User: The target is a DUF1819 domain-containing protein.

Target sequence: MDVGGGVAKNGGPSQTASHNPLADAPASGKSKTRFRNGRSAGADWAYRGTLTREQWLLTEIRIVARLRLDGTSDAEVLEKNLCHNYFQYPTEREIRSLTRACLLRLDNLSDDPTLQLELTRLIAHGTGNQAAQANLYAIMRTYRLVWEFMIGVIGQKYQTLDMRLAKHEIAEYLQGLRSQSDVVATWSDATLNKIRQVLAKCLTEAGYLASPRSDELRPVLLDLDLERLMHANGDATALPAFNCLE

Starting minibinder: GPDYDAQIDAVWEAAQNPSQKEYVIDAGEKLVKHLENNSGGLTPEQKKEQDKAIAELKELIEKIKKM

A model of the two together, with the target as the first chain:
């Protein structure tokens, strides 16, 4: 479980065709739309479609986390990755895009530098389960659609002990977002279907599903260190998404 | 309906890792408290099923404590 063996299968090397212009624009100018600490943030948090391209990225974010912990600046992380291709992707465009996504996800772990460092250590050096859960938490704090899905759909299922996640439920969640957001309303059906696939893959990689096509929601056990850090980060409302029912 | 067996089985499976014993006990106790706090609106048969699951989970937690 040490590798999260689906990294090559997360679609990282094959992101040549599905670039969502809305997703890029928010990501490139995004410091003012960053996840707010302790939020059910609401209207200030923009929906990002870049998940179609950026995906799970566990192997990649662990590399970036280790570099950051070694004192490497963000500019140096990008430079080193362009020179050495640590991600093993075929184009500089992919390397730049995914490096920036990983850096953003690490930045979004917390507004508190001490907590951000602790969470970065879980990603960089944690066991396979710790790193996968911490990566999912980073994704939840970066992409509003993922935060709301994990709490409002997955967390609600755990709270009612509904251990079924039918394939149509992810799609229905995403269709519901179209009626709630003018931004999401502009996303194509192909974009939403790719996001659905990425969500199913993330759930599988984090241990919630046996495979992306399974409809059986597994009861995960939240890592003790991550639970403590989520509390310290003010995210007790997200704990049910990890089957932690306080 | 609620899948009590899936959650109870998960508690037991997690307890097989001795390094997690105290955390698994805490997770099980949180689940018991959650079920006790969410018994409103149940039919008499649903309440019986939930009560059985709570009793089973409490017994399992006591078993884990003795491991």
């Amino acid at each position: 479980m040490d590798v999260g063996g689906g990294v090559a299968k997360n679609g990282g090397p094959s992101q040549t065709a599905s670039h969502n212009p809305l997703a890029d624009a928010p990501a490139s100018g995004k410091s003012k739309t960053r996840f707010r600490n302790g939020r059910s943030a609401g209207a200030d948090w923009a929906y990002r479609g870049t998940l179609t391209r950026e995906q799970w990225l566990l192997t990649e974010i662990r590399i970036v986390a280790r570099l950051r912990l070694d004192g490497t600046s963000d500019a140096e992380v990008l430079e080193k990755n362009l020179c050495h291709n640590y991600f093993q992707y075929p184009t500089e465009r992919e390397i730049r895009s995914l490096t920036r996504a990983c850096l953003l996800r690490l930045d979004n772990l917390s507004d508190d530098p001490t907590l951000q460092l602790e969470l970065t250590r879980l990603i960089a050096h944690g066991t396979g389960n710790q790193a996968a859960q911490a990566n999912l938490y980073a994704i939840m704090r970066t992409y509003r659609l993922v935060w709301e899905f994990m709490i409002g759909v997955i967390g609600q299922k755990y709270q009612t002990l509904d251990m079924r996640l039918a394939k149509h439920e992810i799609a229905e969640y995403l269709q519901g977002l179209r009626s709630q957001s003018d931004v999401v309303a502009t996303w194509s059906d192909a974009t939403l279907n790719k996001i659905r696939q990425v969500l199913a893959k993330c759930l599988t990689e984090a241990g919630y599903l046996a495979s992306p096509r399974s409809d059986e929601l597994r009861p995960v056990l939240l890592d003790l260190d991550l639970e403590r850090l989520m509390h310290a980060n003010g995210d007790a409302t997200a704990l049910p998404a990890f089957n932690c029912l306080e | 309906g609620p899948d009590y067996d899936a959650q109870i089985d998960a508690v037991w499976e997690a307890a097989q890792n001795p390094s997690q014993k105290e955390y698994v006990i805490d997770a099980g106790e949180k689940l018991v408290k959650h079920l006790e706090n969410n018994s409103g609106g149940l039919t008499p048969e649903q309440k019986k099923e939930q009560d059985k699951a709570i009793a089973e989970l409490k017994e399992l937690i006591e078993k884990i404590k003795k491991m």

Model: All structures and changes in binding described here are predicted rather than measured.

User: What does alanine in place of the binder's Val24 do?

Model: Val24, on helix 2, only grazes target Leu221. The edit is predicted to strengthen binding, and this variant becomes the baseline. Ala24 has no lasting contact with the target, so the contacts don't explain the gain.

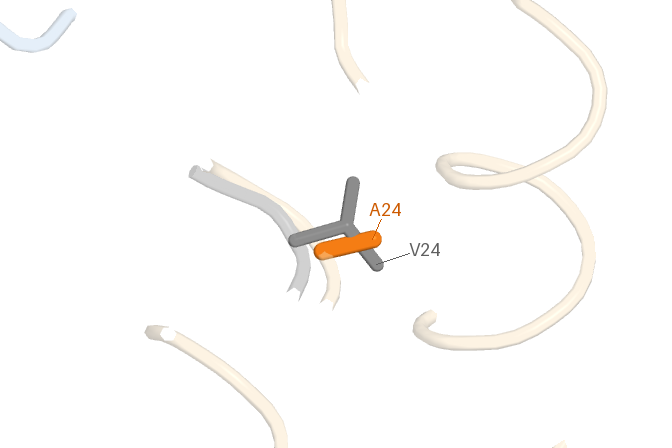
Alanine (orange) in place of Val24 (gray), with the old binder laid onto the new pose; target residues, blue when drawn, are too distant here. Throughout, dashed lines are the polar contacts of just the one model drawn; the text follows the consensus of the predictions, so the two can differ.

User: And tyrosine in place of Leu31?

Model: Leu31, on helix 2, brushes target Leu245. The calculation strongly disfavors the edit, so leucine stays. The variant has no reliable pose from which to read contacts, though a bulky, polar ring may fit poorly here.

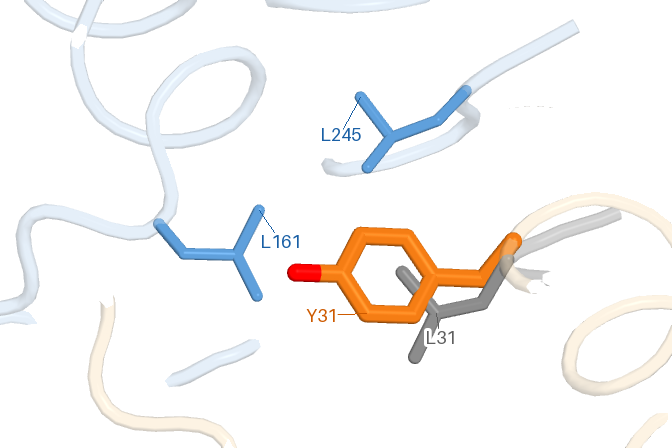
Tyrosine in place of Leu31, laid onto the earlier pose beside target Leu161 and Leu245.

User: What about glutamine in place of Asp5?

Model: Asp5, on helix 1, makes no consistent target contact. The predicted effect is positive, and the edit joins the baseline. Gln5 also stays off the target, but binder Tyr23 now rests against target Asp223. Removing a negative charge may help indirectly.

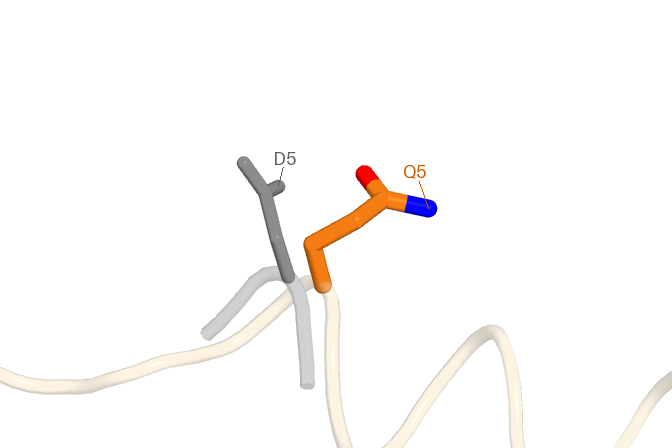
Glutamine in place of Asp5, with no target residue near enough to draw.

User: How does isoleucine in place of Ala10 fare?

Model: Ala10, on helix 1, sits against target Pro219. The edit is predicted to weaken binding and is dropped. Ile10 still meets Pro219, but binder Glu22 and Asp26 lose their contacts with target Leu224. The larger, branched side chain may nudge the binder out of position.

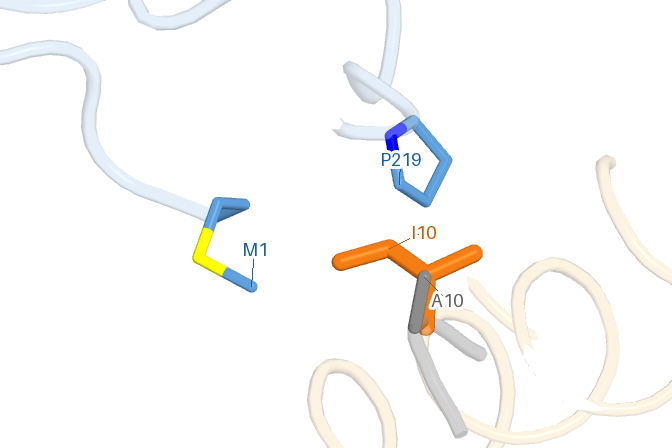
Isoleucine in place of Ala10, with target Met1 and Pro219.

User: What happens with tyrosine in place of Pro2?

Model: Pro2, in the binder's opening loop, lightly touches target Thr160 and Leu161. This edit is predicted to diminish binding sharply, so proline remains. Tyr2 lies more fully against both residues, while binder Asp26 loses target Leu224. Proline's rigidity may matter more to this loop than added contact.

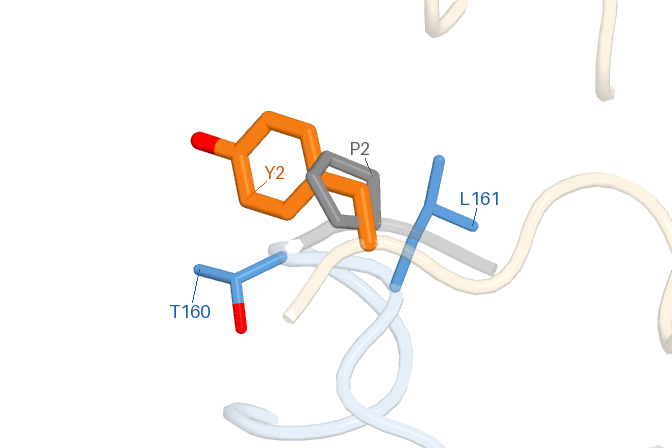
Tyrosine in place of Pro2, near target Thr160 and Leu161.

User: And isoleucine in place of Asp3?

Model: Asp3, in the same loop, forms a backbone-to-backbone hydrogen bond with target Leu161 and leans on target Met163. The edit is predicted to destabilize the complex greatly and is set aside. Ile3 touches Leu161 but keeps neither original interaction. Binder Tyr23 and Leu35 also part from target Asp223 and Leu161, respectively. Branching close to the backbone may disturb the loop shape that the hydrogen bond needs.

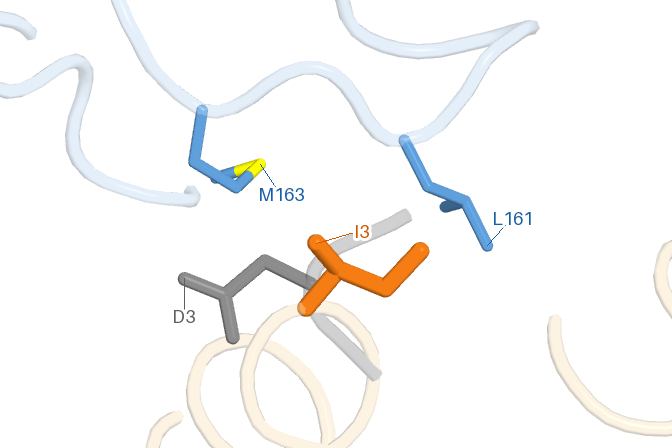
Isoleucine in place of Asp3, with target Leu161 and Met163.

User: What does tyrosine in place of His34 do?

Model: His34, on helix 2, hydrogen-bonds to the backbone of target Gln159 and nestles against that residue and target Leu245. The predicted effect is strongly negative, leaving the baseline unchanged. No dependable pose emerges, but tyrosine may be too long to make the same bond.

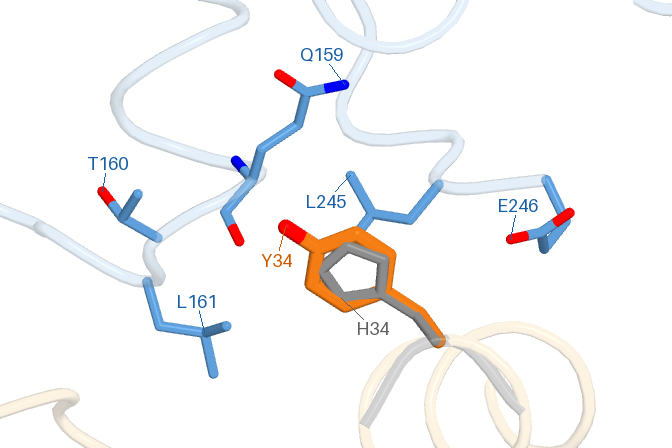
Tyrosine in place of His34, laid onto the earlier pose near target Gln159, Leu161 and Leu245.

User: How about arginine in place of Gln7?

Model: Gln7, on helix 1, contacts target Leu161 and hydrogen-bonds to target Asn243. Predicted binding is about the same, so glutamine stays. Arg7 keeps both interactions, reaches target Met163 and hydrogen-bonds to the backbone of target Tyr158, while binder Leu31 gains contact with Leu161. The cost of confining a long, charged side chain may cancel these additions.

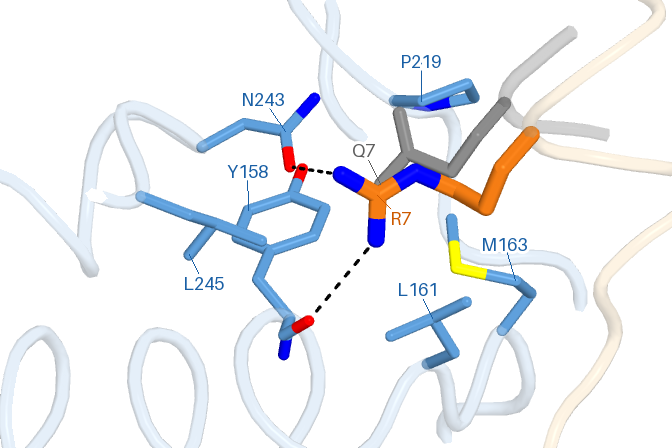
Arginine in place of Gln7, among target residues including Tyr158, Leu161, Met163 and Asn243.

User: And isoleucine in place of Gln7?

Model: This trial again starts from glutamine touching target Leu161 and bonding to target Asn243. The edit is heavily disfavored by the calculation and is not kept. Ile7 meets target Leu161, Met163 and Pro219, but its side chain cannot hydrogen-bond. Since glutamine and arginine both bond to Asn243, losing that link is a likely cause.

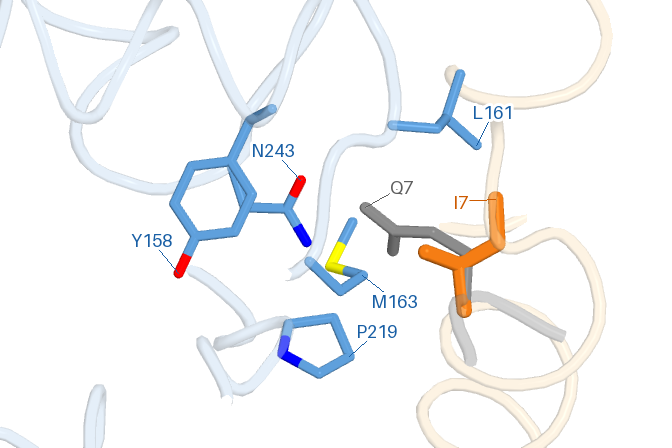
Isoleucine in place of Gln7, among target residues including Leu161, Met163, Pro219 and Asn243.

User: What about phenylalanine in place of Tyr23?

Model: Tyr23, on helix 2, lies against target Leu221, Asp223 and Leu224 and hydrogen-bonds to Asp223. The edit is predicted to weaken binding substantially, so the baseline holds. Phe23 retains only the Leu224 contact. It lacks just the hydroxyl, which suggests that this polar group holds the ring against the target loop.

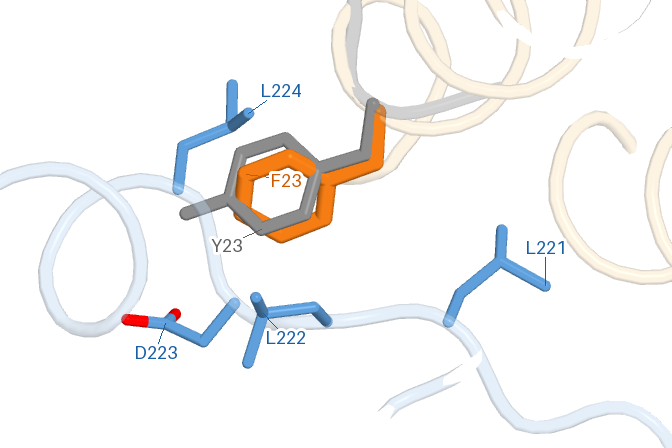
Phenylalanine in place of Tyr23, beside target Leu221 through Leu224.

User: How does leucine in place of Ala27 fare?

Model: Ala27, on helix 2, just skims target Leu221. The calculation is essentially indifferent, and alanine is retained. Leu27 makes fuller contact with Leu221, but that extra hydrophobic packing apparently adds little.

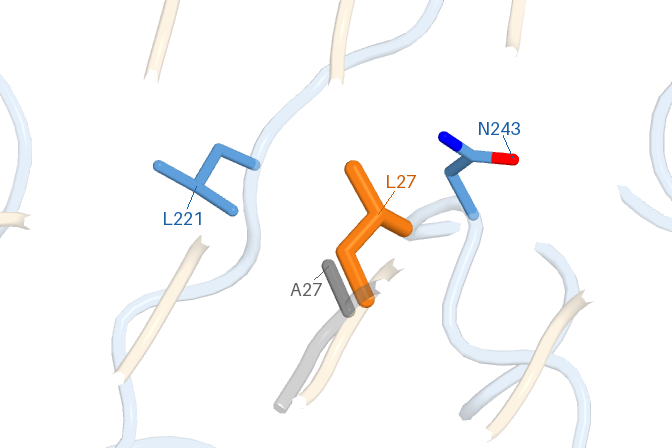
Leucine in place of Ala27, with target Leu221 and Asn243.

User: What happens with leucine in place of His34?

Model: His34 has its hydrogen bond to the target's Gln159 backbone and its contacts with Gln159 and Leu245. Leucine is predicted to destabilize the complex severely and is discarded. The binder cannot be placed with confidence. Leucine has neither a polar group nor a flat ring, and either loss could matter.

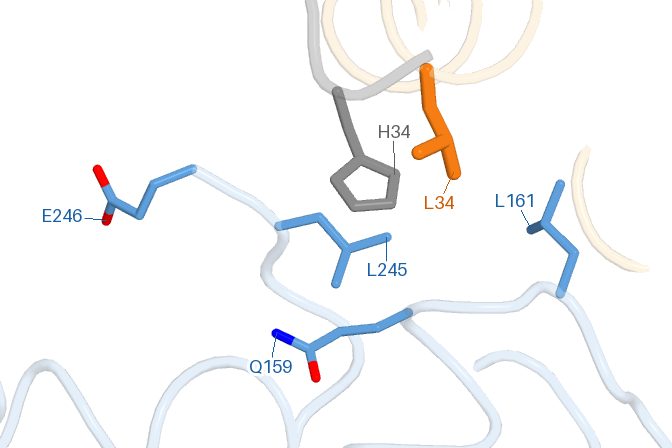
Leucine in place of His34, near target Gln159, Leu161, Leu245 and Glu246.

User: And glutamine in place of Tyr23?

Model: Tyr23 still spans target Leu221, Asp223 and Leu224, with its hydrogen bond to Asp223. The edit is predicted to boost binding and enters the baseline. Gln23 hydrogen-bonds to the backbone of target Leu221 and Leu222 while touching Leu221 and Leu224. Elsewhere, binder Gln7 picks up target Met163, and binder Ala27 settles against Leu221. An amide can both donate and accept hydrogen bonds, which probably suits this loop's backbone. Taken with the phenylalanine trial, this suggests that polar bonding matters more here than an aromatic ring.

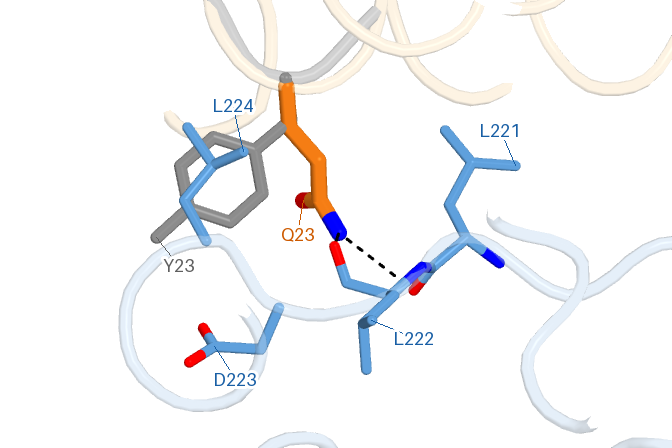
Glutamine in place of Tyr23, beside target Leu221 through Leu224.

User: What does glutamine in place of His34 do?

Model: His34 continues to rest on target Gln159 and Leu245, bonded to the Gln159 backbone. The predicted effect is large and negative, so histidine stays. Gln34 preserves the hydrogen bond and the Leu245 contact but no longer packs against Gln159. Target Leu161 gains contact with binder Pro2 and loses it with binder Leu35. The bond alone seems insufficient, and all three replacements are consistent with a need for histidine's compact, polar ring.

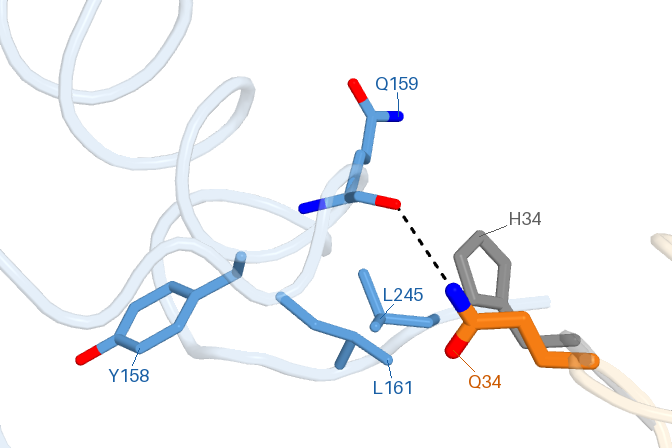
Glutamine in place of His34, with target Tyr158, Gln159, Leu161 and Leu245.

User: How about isoleucine in place of Glu22?

Model: Glu22, on helix 2, leans on target Leu224. Predicted binding hardly changes, and the edit is left out. Ile22 only grazes Leu224, while binder Gln7 and Lys30 lose their packing against target Pro219 and Glu246, respectively. Those contacts may contribute little.

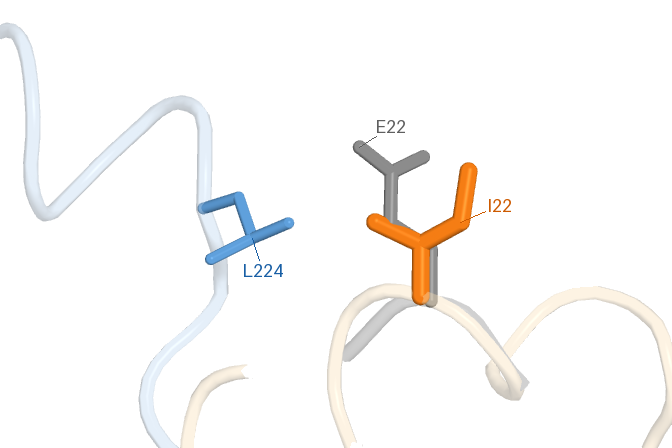
Isoleucine in place of Glu22, near target Leu224.

User: Which design is best overall?

Model: It carries alanine in place of Val24, glutamine in place of Asp5 and glutamine in place of Tyr23, and the calculation favors it over the start by a wide margin.

Final sequence: GPDYQAQIDAVWEAAQNPSQKEQAIDAGEKLVKHLENNSGGLTPEQKKEQDKAIAELKELIEKIKKM

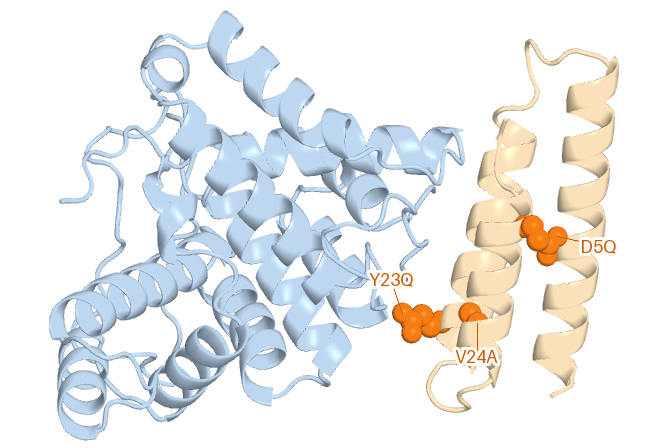
The final complex, with the target pale blue, the binder pale orange and the side chains that differ from the start as orange spheres.

User: What does this target want from a binder?

Model: The predictions favor well-placed hydrogen bonds, often to the target's backbone, surrounded by packing on its leucines. Around target Leu161, that means the binder's Pro2 and Asp3 loop with its backbone bond, supported by contacts from binder Tyr4 and Leu35. Binder position 7 does best with a polar side chain that reaches target Asn243, such as glutamine or arginine, and position 34 with histidine against target Gln159.

Along target Leu221 to Leu224, the predictions favor a hydrogen-bonding side chain at binder position 23, with glutamine ahead of tyrosine. Nearby, binder Lys30 forms a salt bridge with target Glu227, though no trial tests it. Alanine is preferred at binder positions 10 and 24, and glutamine over aspartate at 5.

The predictions argue against purely hydrophobic replacements at binder positions 3, 7, 23 and 34, isoleucine at 10, glutamine at 34, and tyrosine at 2, 31 or 34. Extra contact alone, as at position 27, is no assurance of stronger predicted binding.